# A minibinder against the ribonuclease VapC

The target is the ribonuclease VapC from Thermus.

Target sequence: MSLTALDTGFFVRLLQGDGRAVDRWRALVEGEGEGVVSGLSLVELLRLSLKGAIGRKDAELLLDAIPAVCRVVWLDWTVGERSARLSHGLALPLVDALVLATALEAGAEELWTTDAHLTAYEGRTRVVGL

Starting binder sequence: MSERWEEREAELKELLTPEQWEAYKKYTEEVAKKRGGKPIPPGMVAMFLPDITGGKVFSSYTEFLKFLREQQ

A model of the two together, with the target as the first chain:
């Protein structure tokens, strides 16, 4: 059973009907693999809604759906320490490094993202750029 | 939250045609069986079901709801 990490950008593309995002989401909904999402991505989605970048109903839909379908992982010091090292070593913005660290600590096989900084990562977790 | 889920499902039932609603209920019930009886969140799946969308792609859930209202 595969483990897929998903970030904020994945869910934005999902709302927009991106075919790859839709197919991956449907598989997770149907129990084909497990999804993992950093709690920080939920925070980011809410902030996007407060800024008007996505609609309030769209944000509410995602904030309800993500915990129902995926495992939400909140920051602890293990993830935090790893993210600091990744942020420094790879010159990543801290939030990007936190997302990557969450995926790595969970043992995710893949991380699906729209973030160009993350697509440069080369390691045990395969980064899938949308 | 169960309150938002109930409201969203009620909205979908109001907006979907009987045929679309049947397709939605059939799919969600089949998926719930695969999930050990756990329901899936209302709405998120409906906007991607071809039996409901006719193959159209929407830029948001809000745009999907507008589509449903206009078909009335």
């Amino acid at each position: 059973m595969s483990l897929t990490a998903l970030d904020t950008g994945f869910f934005v593309r999902l709302l927009q009907g991106d075919g790859r995002a839709v197919d991956r989401w449907r598989a997770l909904v149907e129990g084909e693999g497990e999804g993992v999402v950093s709690g920080l991505s939920l925070v980011e989605l809410l902030r996007l809604s407060l800024k008007g970048a996505i609609g309030r109903k769209d944000a509410e839909l995602l904030l309800d759906a993500i915990p129902a379908v995926c495992r939400v992982v909140w920051l602890d010091w293990t993830v935090g320490e790893r993210s600091a090292r990744l942020s420094h070593g790879l010159a990543l913005p801290l939030v990007d490094a936190l997302v990557l660290a969450t995926a790595l600590e969970a043992g995710a096989e893949e991380l699906w993202t729209t973030d160009a900084h993350l697509t440069a990562y080369e390691g045990r977790t395969r980064v899938v750029g949308l | 939250m169960s309150e938002r889920w109930e409201e969203r499902e009620a909205e979908l039932k109001e907006l979907l045609t009987p045929e679309q609603w049947e397709a939605y209920k059939k799919y969600t019930e089949e998926v719930a069986k695969k999930r050990g009886g756990k329901p899936i969140p209302p709405g998120m799946v409906a906007m991607f079901l071809p039996d409901i969308t006719g193959g159209k792609v929407f830029s948001s859930y809000t745009e999907f709801l507008k589509f449903l209202r206009e078909q009335q």

All structures and effects on binding described here are computed by a model, and none has been measured.

## The binder's loops and the helices beside them

What happens with K34R/V57I, when the binder's Lys34 in helix 2 only grazes target Glu30, and its loop residue Val57 rests on target Gly17? The modelled interface deteriorates sharply. Arg34 forms a salt bridge with Glu30 and Ile57 stays on Gly17, but binder Thr62 loses its hydrogen bond to target Asp58. That loss may outweigh the new charge pair, though neither edit can be blamed alone.

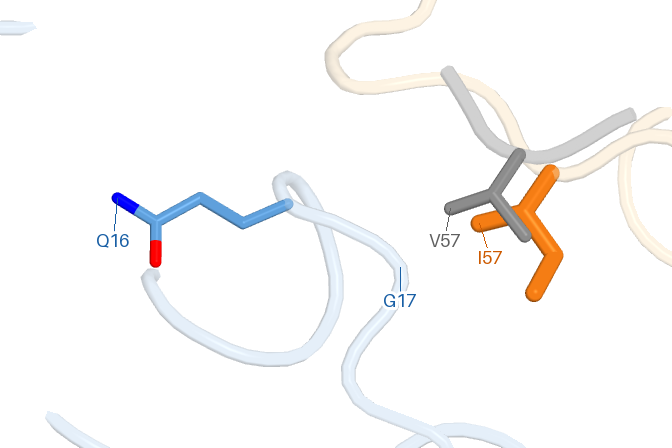
V57I beside target Gln16 and Gly17, with the old side chain in gray, the new one in orange and the target's residues in blue. The close-ups each come from a single predicted structure, whose polar contacts are dashed; the discussion ignores those that don't recur across predictions.

Binder Phe48, in helix 3, lies against target Leu14 and Val22 and shares a backbone hydrogen bond with Arg26. What if it shrinks along with Val57, the neighbour of target Gly17, in F48V/V57A? This mutant comes out far behind the starting design in the prediction. Val48 keeps Val22 and the backbone bond but no longer reaches Leu14, while Ala57 still meets Gly17. Burying less nonpolar surface is a plausible cause.

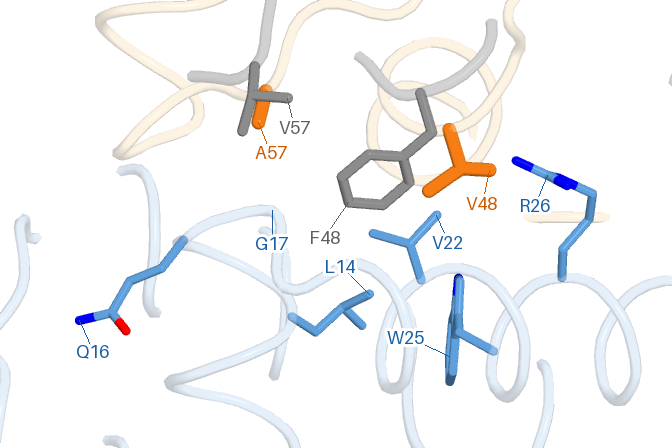
F48V/V57A among target Leu14, Gly17, Val22, Trp25 and Arg26.

In the binder's loops, Pro41 sits on target Ala65, Ala68 and Val69, and Ser60 bonds backbone to backbone with target Leu15. How does P41W/S60Q fare? It falls far behind in the prediction. Trp41 lies on the target's Leu61, Asp64 and Ala65, and Gln60 bonds to the Leu15 backbone and touches target Asp58. Binder Met44, however, loses target Leu14 and Leu61, so the bulky indole may be displacing a useful neighbour.

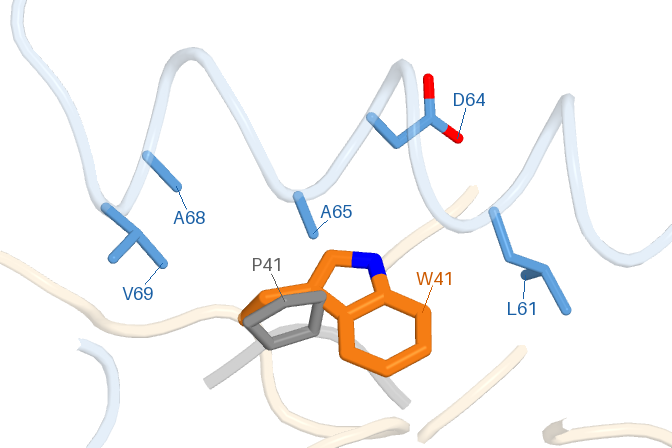
P41W against target Leu61, Asp64, Ala65, Ala68 and Val69.

Binder Lys34 and Val45 only brush target Glu30 and Val29, respectively. What comes of exchanging their side chains between helices 2 and 3, in K34V/V45K? The modelled interface is about level, and the starting design is kept. Lys45 makes a salt bridge with Glu30, while Val34 remains peripheral. Binder Val31 and Ile40 both come off Val29, which may cancel what the bridge offers.

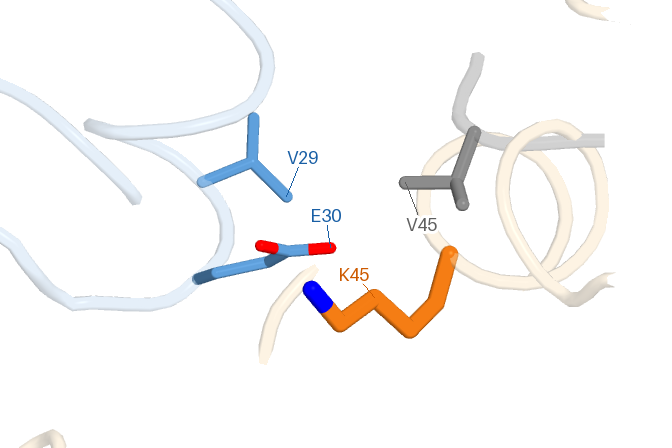
V45K near target Val29 and Glu30.

What about L65R, at a position in the binder's helix 4 that scarcely reaches target Lys57? The modelled interface deteriorates. Arg65 finds no lasting partner, binder Glu11 loses its salt bridge to Lys57, and binder Ser60 loses its bond to target Leu15. A new positive charge so close to a lysine probably unsettles this edge.

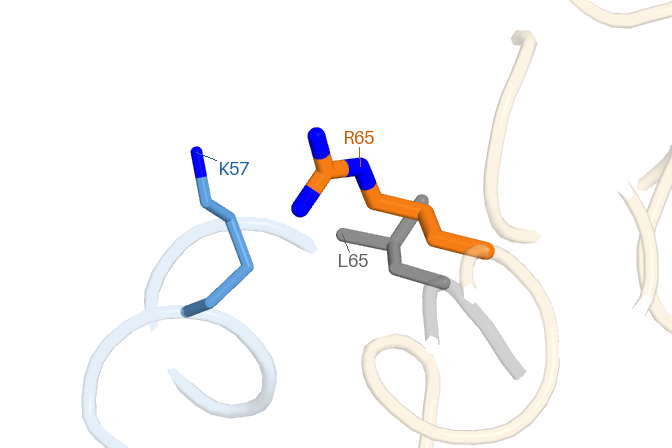
L65R near target Lys57.

Binder Val57 leans on target Gly17, a residue with no side chain. How does an aromatic ring do there, in V57Y? The mutant comes out behind in the prediction. Tyr57 spreads over the target's Gly17, Gly19 and Val22, but binder Thr62 loses its bond to target Asp58, and binder Pro41 leaves target Ala68. Making room for the ring may cost more elsewhere than it gains locally.

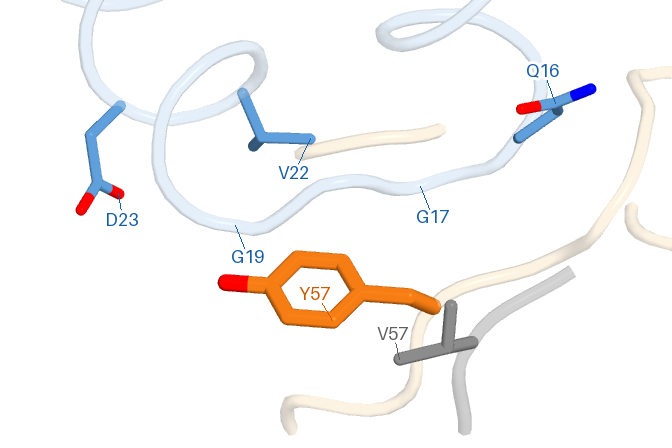
V57Y with target Gln16, Gly17, Gly19, Val22 and Asp23.

## Polar contacts from helices 1, 2 and 4

Binder Arg8 forms a salt bridge with target Asp64, binder Tyr61 has a backbone hydrogen bond with target Asp58, and both lie against target Leu61. Where does R8Y/Y61F land? It lands behind the starting design in the prediction. Tyr8 hydrogen-bonds to Asp64 and to the backbone of target Glu60 and Leu61, while Phe61 keeps the old contacts and adds target Lys57. Trading a charge pair for neutral bonds could be the cost, as could removing the hydroxyl of Tyr61.

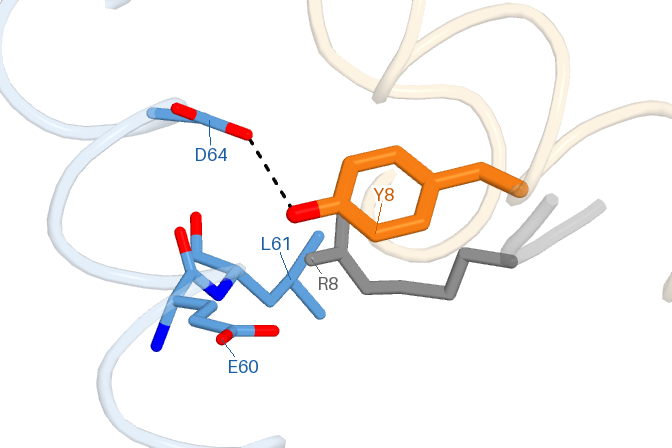
R8Y facing target Glu60, Leu61 and Asp64.

What follows from E11Q/V57L, which neutralizes the binder's salt-bridge partner for target Lys57 and lengthens the side chain over target Gly17? The modelled interface deteriorates. Gln11 holds no stable contact, and Leu57 now reaches target Val22 as well as Gly17. The missing bridge is a likely contributor, but the bond from binder Thr62 to target Asp58 also disappears, as in every mutant so far that replaces Val57.

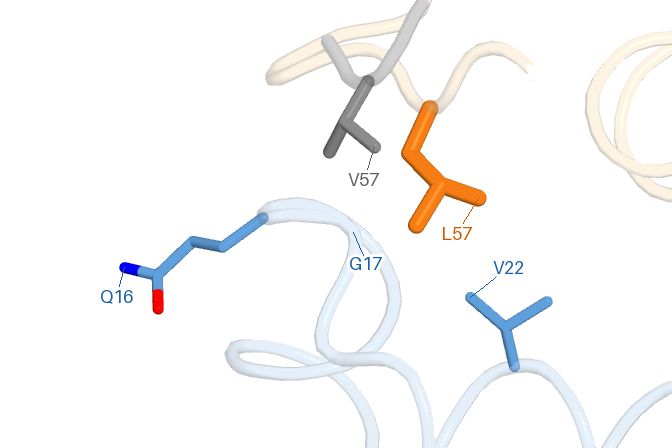
V57L beside target Gln16, Gly17 and Val22.

Binder Tyr27, in helix 2, lies against target Glu30 and hydrogen-bonds to it. What does Y27F do by removing just the hydroxyl? It puts the mutant far behind in the prediction, and the model can no longer place the binder with confidence. There are no reliable new contacts to read, but this single edit suggests that the bond to Glu30 helps anchor the binder.

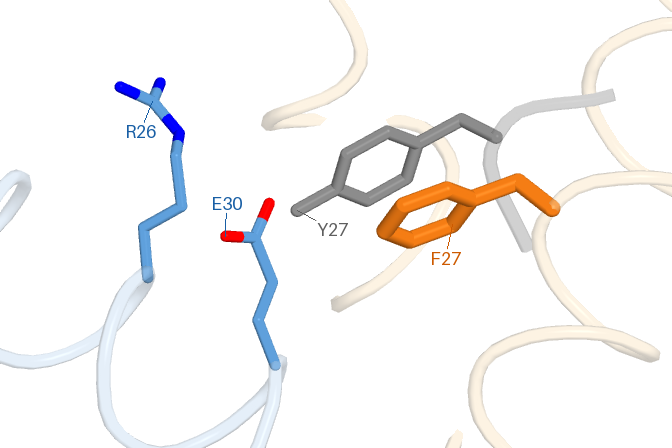
Y27F with target Arg26 and Glu30.

And Y61N, which puts a small amide in place of the binder's ring on target Leu61, beside the backbone bond to target Asp58? Here the modelled interface deteriorates. Asn61 retains both contacts, yet others go, including the bridge from binder Glu11 to target Lys57. Asparagine is probably a poorer cover for a leucine than tyrosine is.

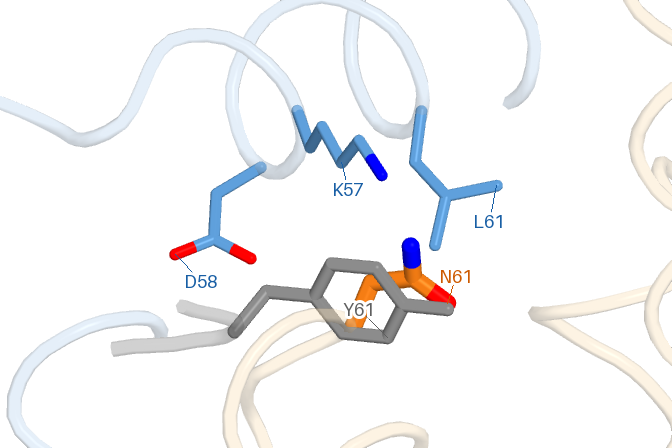
Y61N near target Lys57, Asp58 and Leu61.

## Around the target's Val29 and Ala68

Binder Ile40, in the loop after helix 2, rests on target Val29. Does moving its branch point, with I40L, make a difference? The modelled interface improves, and this mutant becomes the best design so far. Leu40 stays on Val29, binder Met44 joins it there, and binder Pro41 shifts from target Ala68 and Val69 toward Leu61 and Asp64. Since the two side chains have the same size, a change of shape seems to let the neighbours settle differently.

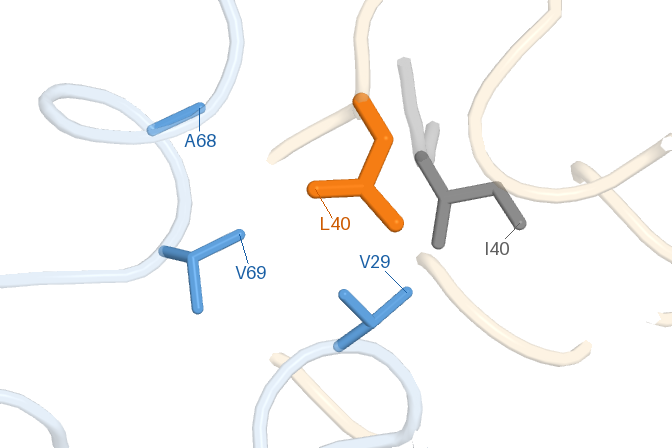
I40L among target Val29, Ala68 and Val69.

With Leu40 carried forward, binder Arg35 bonds to the backbone of target Ala68, and binder Phe48 lies on target Arg26 and Val29. What is the effect of R35E/F48P? The mutant comes out far behind in the prediction, with no dependable placement on the target. Glutamate cannot donate arginine's hydrogen bond, and proline removes the ring and may distort helix 3, so either edit could be responsible.

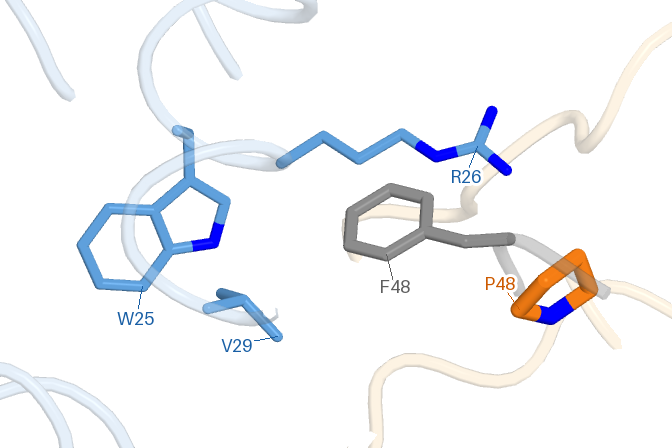
F48P, laid onto the earlier design's pose, beside target Trp25, Arg26 and Val29.

## The charged edge at the target's Lys57 and Asp64

Binder Arg4 touches target Glu60 and pairs with Asp64, while binder Arg69 sits near the like charge of target Lys57. What if R4D/R69E reverses both charges? The modelled interface deteriorates. Neither new residue keeps a steady contact, and binder Arg8 slips off target Leu61. Losing the Asp64 bridge, and setting an acid near acids, probably outweighs any relief from repulsion at Lys57.

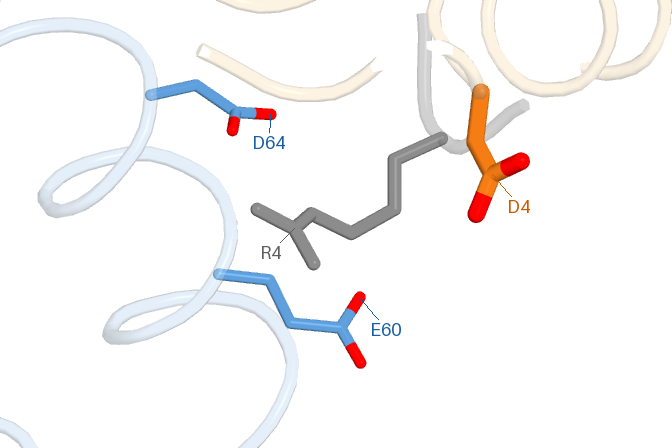
R4D facing target Glu60 and Asp64.

How does E11Y turn out, offering target Lys57 an aromatic ring in place of its salt bridge with binder Glu11? It trails the best design so far in the prediction. Tyr11 does not settle on the target, and the contacts that binder Pro41 and Met44 gained with I40L are undone. Neither glutamine nor tyrosine holds Lys57, which suggests that this position needs the negative charge.

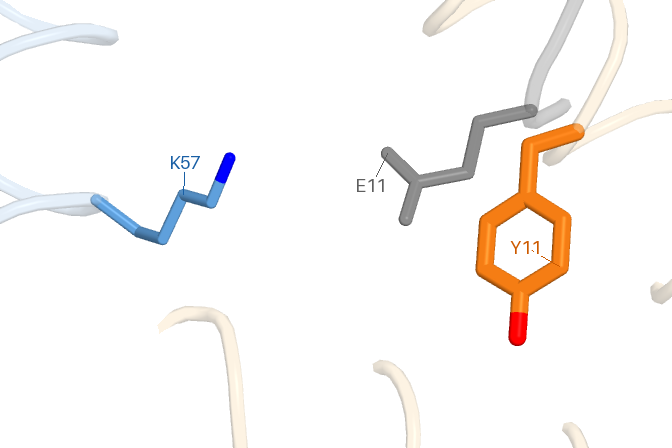
E11Y near target Lys57.

## The two contact loops and their flanking helices

Binder Lys34 still only skims target Glu30, and binder Ser60 now hydrogen-bonds to target Asp58. What does K34R/S60P bring? The mutant comes out ahead in the prediction, and both edits join Leu40 in the best design so far. Arg34 bonds to the Glu30 backbone, Pro60 nestles against target Leu15 and Asp58, and binder Thr62 gains packing on target Lys57 and Asp58. Proline may hold the loop in a suitable shape, but the credit cannot be divided, since the earlier K34R mutant also carried a second edit.

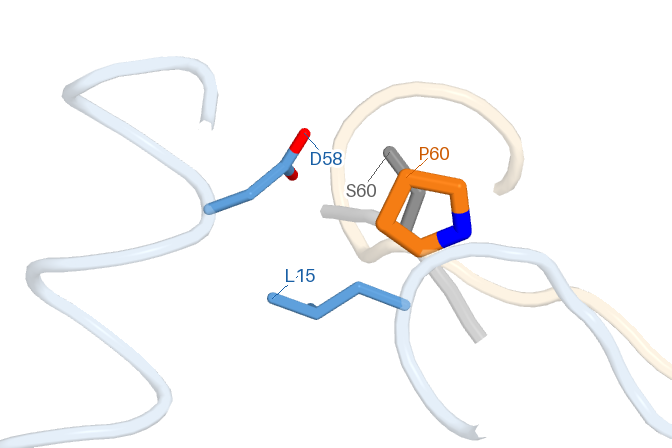
S60P against target Leu15 and Asp58.

Binder Leu40 now touches target Val29 and Ala68, and binder Val57 touches target Val22. Which way does L40V/V57P go? The modelled interface is essentially unchanged, so neither edit is kept. Val40 retains Val29 but not Ala68, Pro57 stays on Val22, and binder Tyr27 gains packing against target Glu30. These compact nonpolar replacements appear to do much the same job.

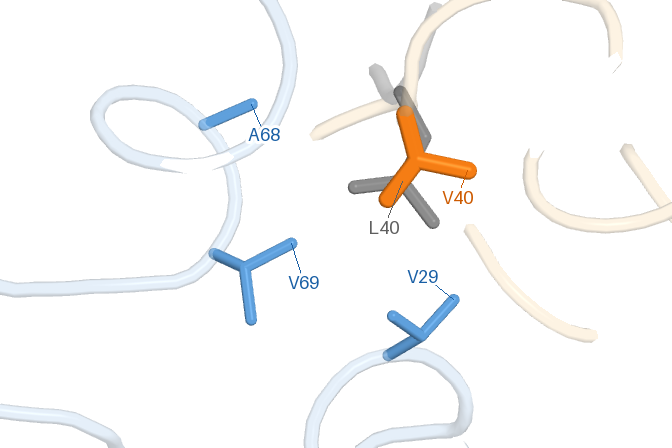
L40V beside target Val29, Ala68 and Val69.

What does Y61F do on its own, given that binder Tyr61 lies on target Lys57 and Leu61 and has a backbone bond with Asp58? The modelled interface deteriorates. Phe61 makes the same contacts, so they do not explain the result. The hydroxyl seems to matter nonetheless, which means the earlier R8Y/Y61F outcome cannot be pinned on R8Y.

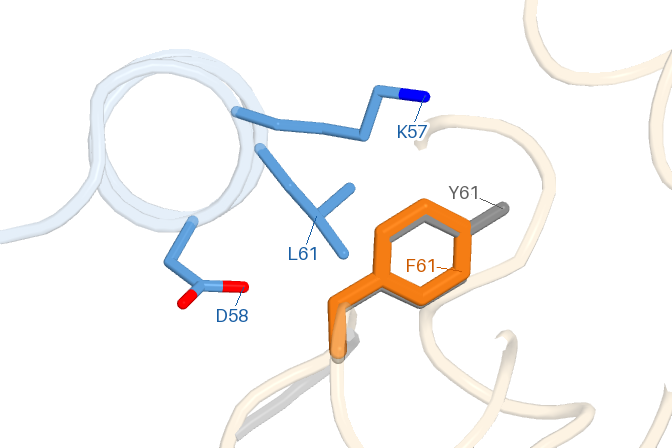
Y61F with target Lys57, Asp58 and Leu61.

Binder Ser59 hydrogen-bonds to the backbone of target Leu14, and its neighbour Pro60 sits on target Leu15 and Asp58. How does the loop respond to S59D/P60A? The mutant drops far behind in the prediction. Both new residues make only glancing contact, binder Val57 leaves target Val22, and binder Thr62 loses its bond to Asp58. Aspartate lacks serine's hydrogen-bond donor and alanine is more flexible than proline, so together they probably loosen the loop.

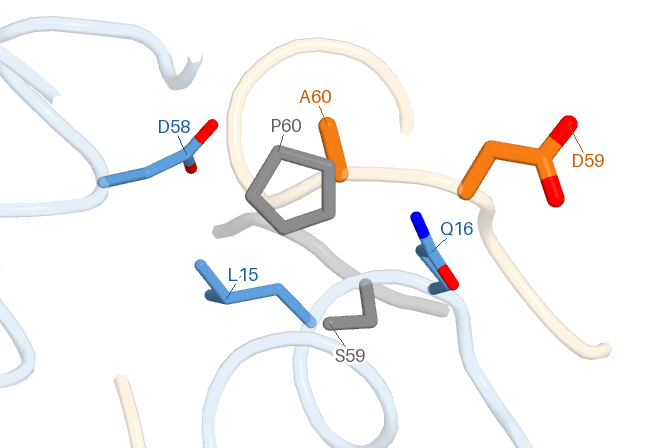
S59D/P60A, with the old binder laid onto the new pose, near target Leu15, Gln16 and Asp58.

Binder Trp5, in helix 1, lies against target Asp64, and binder Leu40 spans target Val29 and Ala68. What should we expect of W5D/L40V? The modelled interface improves, and both edits are kept. Val40 moves onto target Val69, binder Tyr27 gains packing on target Glu30, and Asp5 sits close to the like charge of Asp64. That last contact should be unfavorable, so the contacts explain the gain poorly. L40V made little difference alongside V57P, which hints at a role for W5D, but no mutant isolates it.

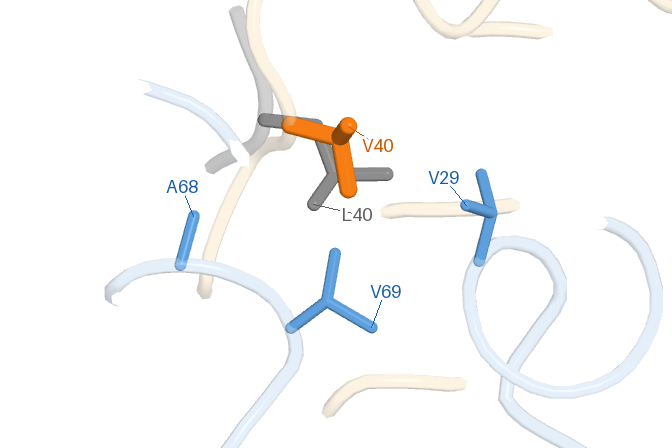
L40V among target Val29, Ala68 and Val69.

## The whole interface

The W5D/L40V mutant is the best design overall. It differs from the start by W5D/K34R/I40V/S60P and comes out far ahead of it in the prediction, with a confidently modelled interface.

Final binder sequence: MSERDEEREAELKELLTPEQWEAYKKYTEEVAKRRGGKPVPPGMVAMFLPDITGGKVFSPYTEFLKFLREQQ

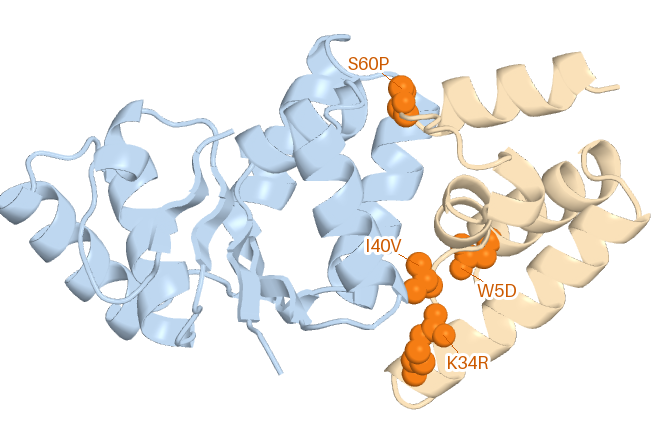
The final complex, with the target in pale blue, the binder in pale orange and the side chains that differ from the start as orange spheres.

So what does this target want from a binder? The predictions favor a nonpolar centre. Binder Met44 covers target Trp25, Val29, Leu61 and Ala65, flanked by a compact Pro41 and an aromatic Phe48. Binder position 40 suits leucine or, in the final combination, valine.

Around that centre, they favor matched polar groups: binder Arg4 and Arg8 for target Asp64, binder Glu11 for target Lys57, and the hydroxyl of binder Tyr27 for target Glu30. The binder's Arg34 and Arg35 supply hydrogen bonds to the target backbone. Near target Leu14, Leu15 and Asp58, the preferred binder stretch is Ser59, Pro60, Tyr61 and Thr62, with a compact residue such as valine at position 57.

The predictions argue against removing the hydroxyl from binder Tyr27 or Tyr61, giving up the charge of Glu11, enlarging Val57 or placing arginine at position 65. Mutants that replace the binder's Arg4, Pro41, Phe48 or Ser59 also fall behind, though always alongside another edit. A new salt bridge or a larger side chain is no guarantee of a better modelled interface, so each should be weighed against the contacts it disturbs elsewhere.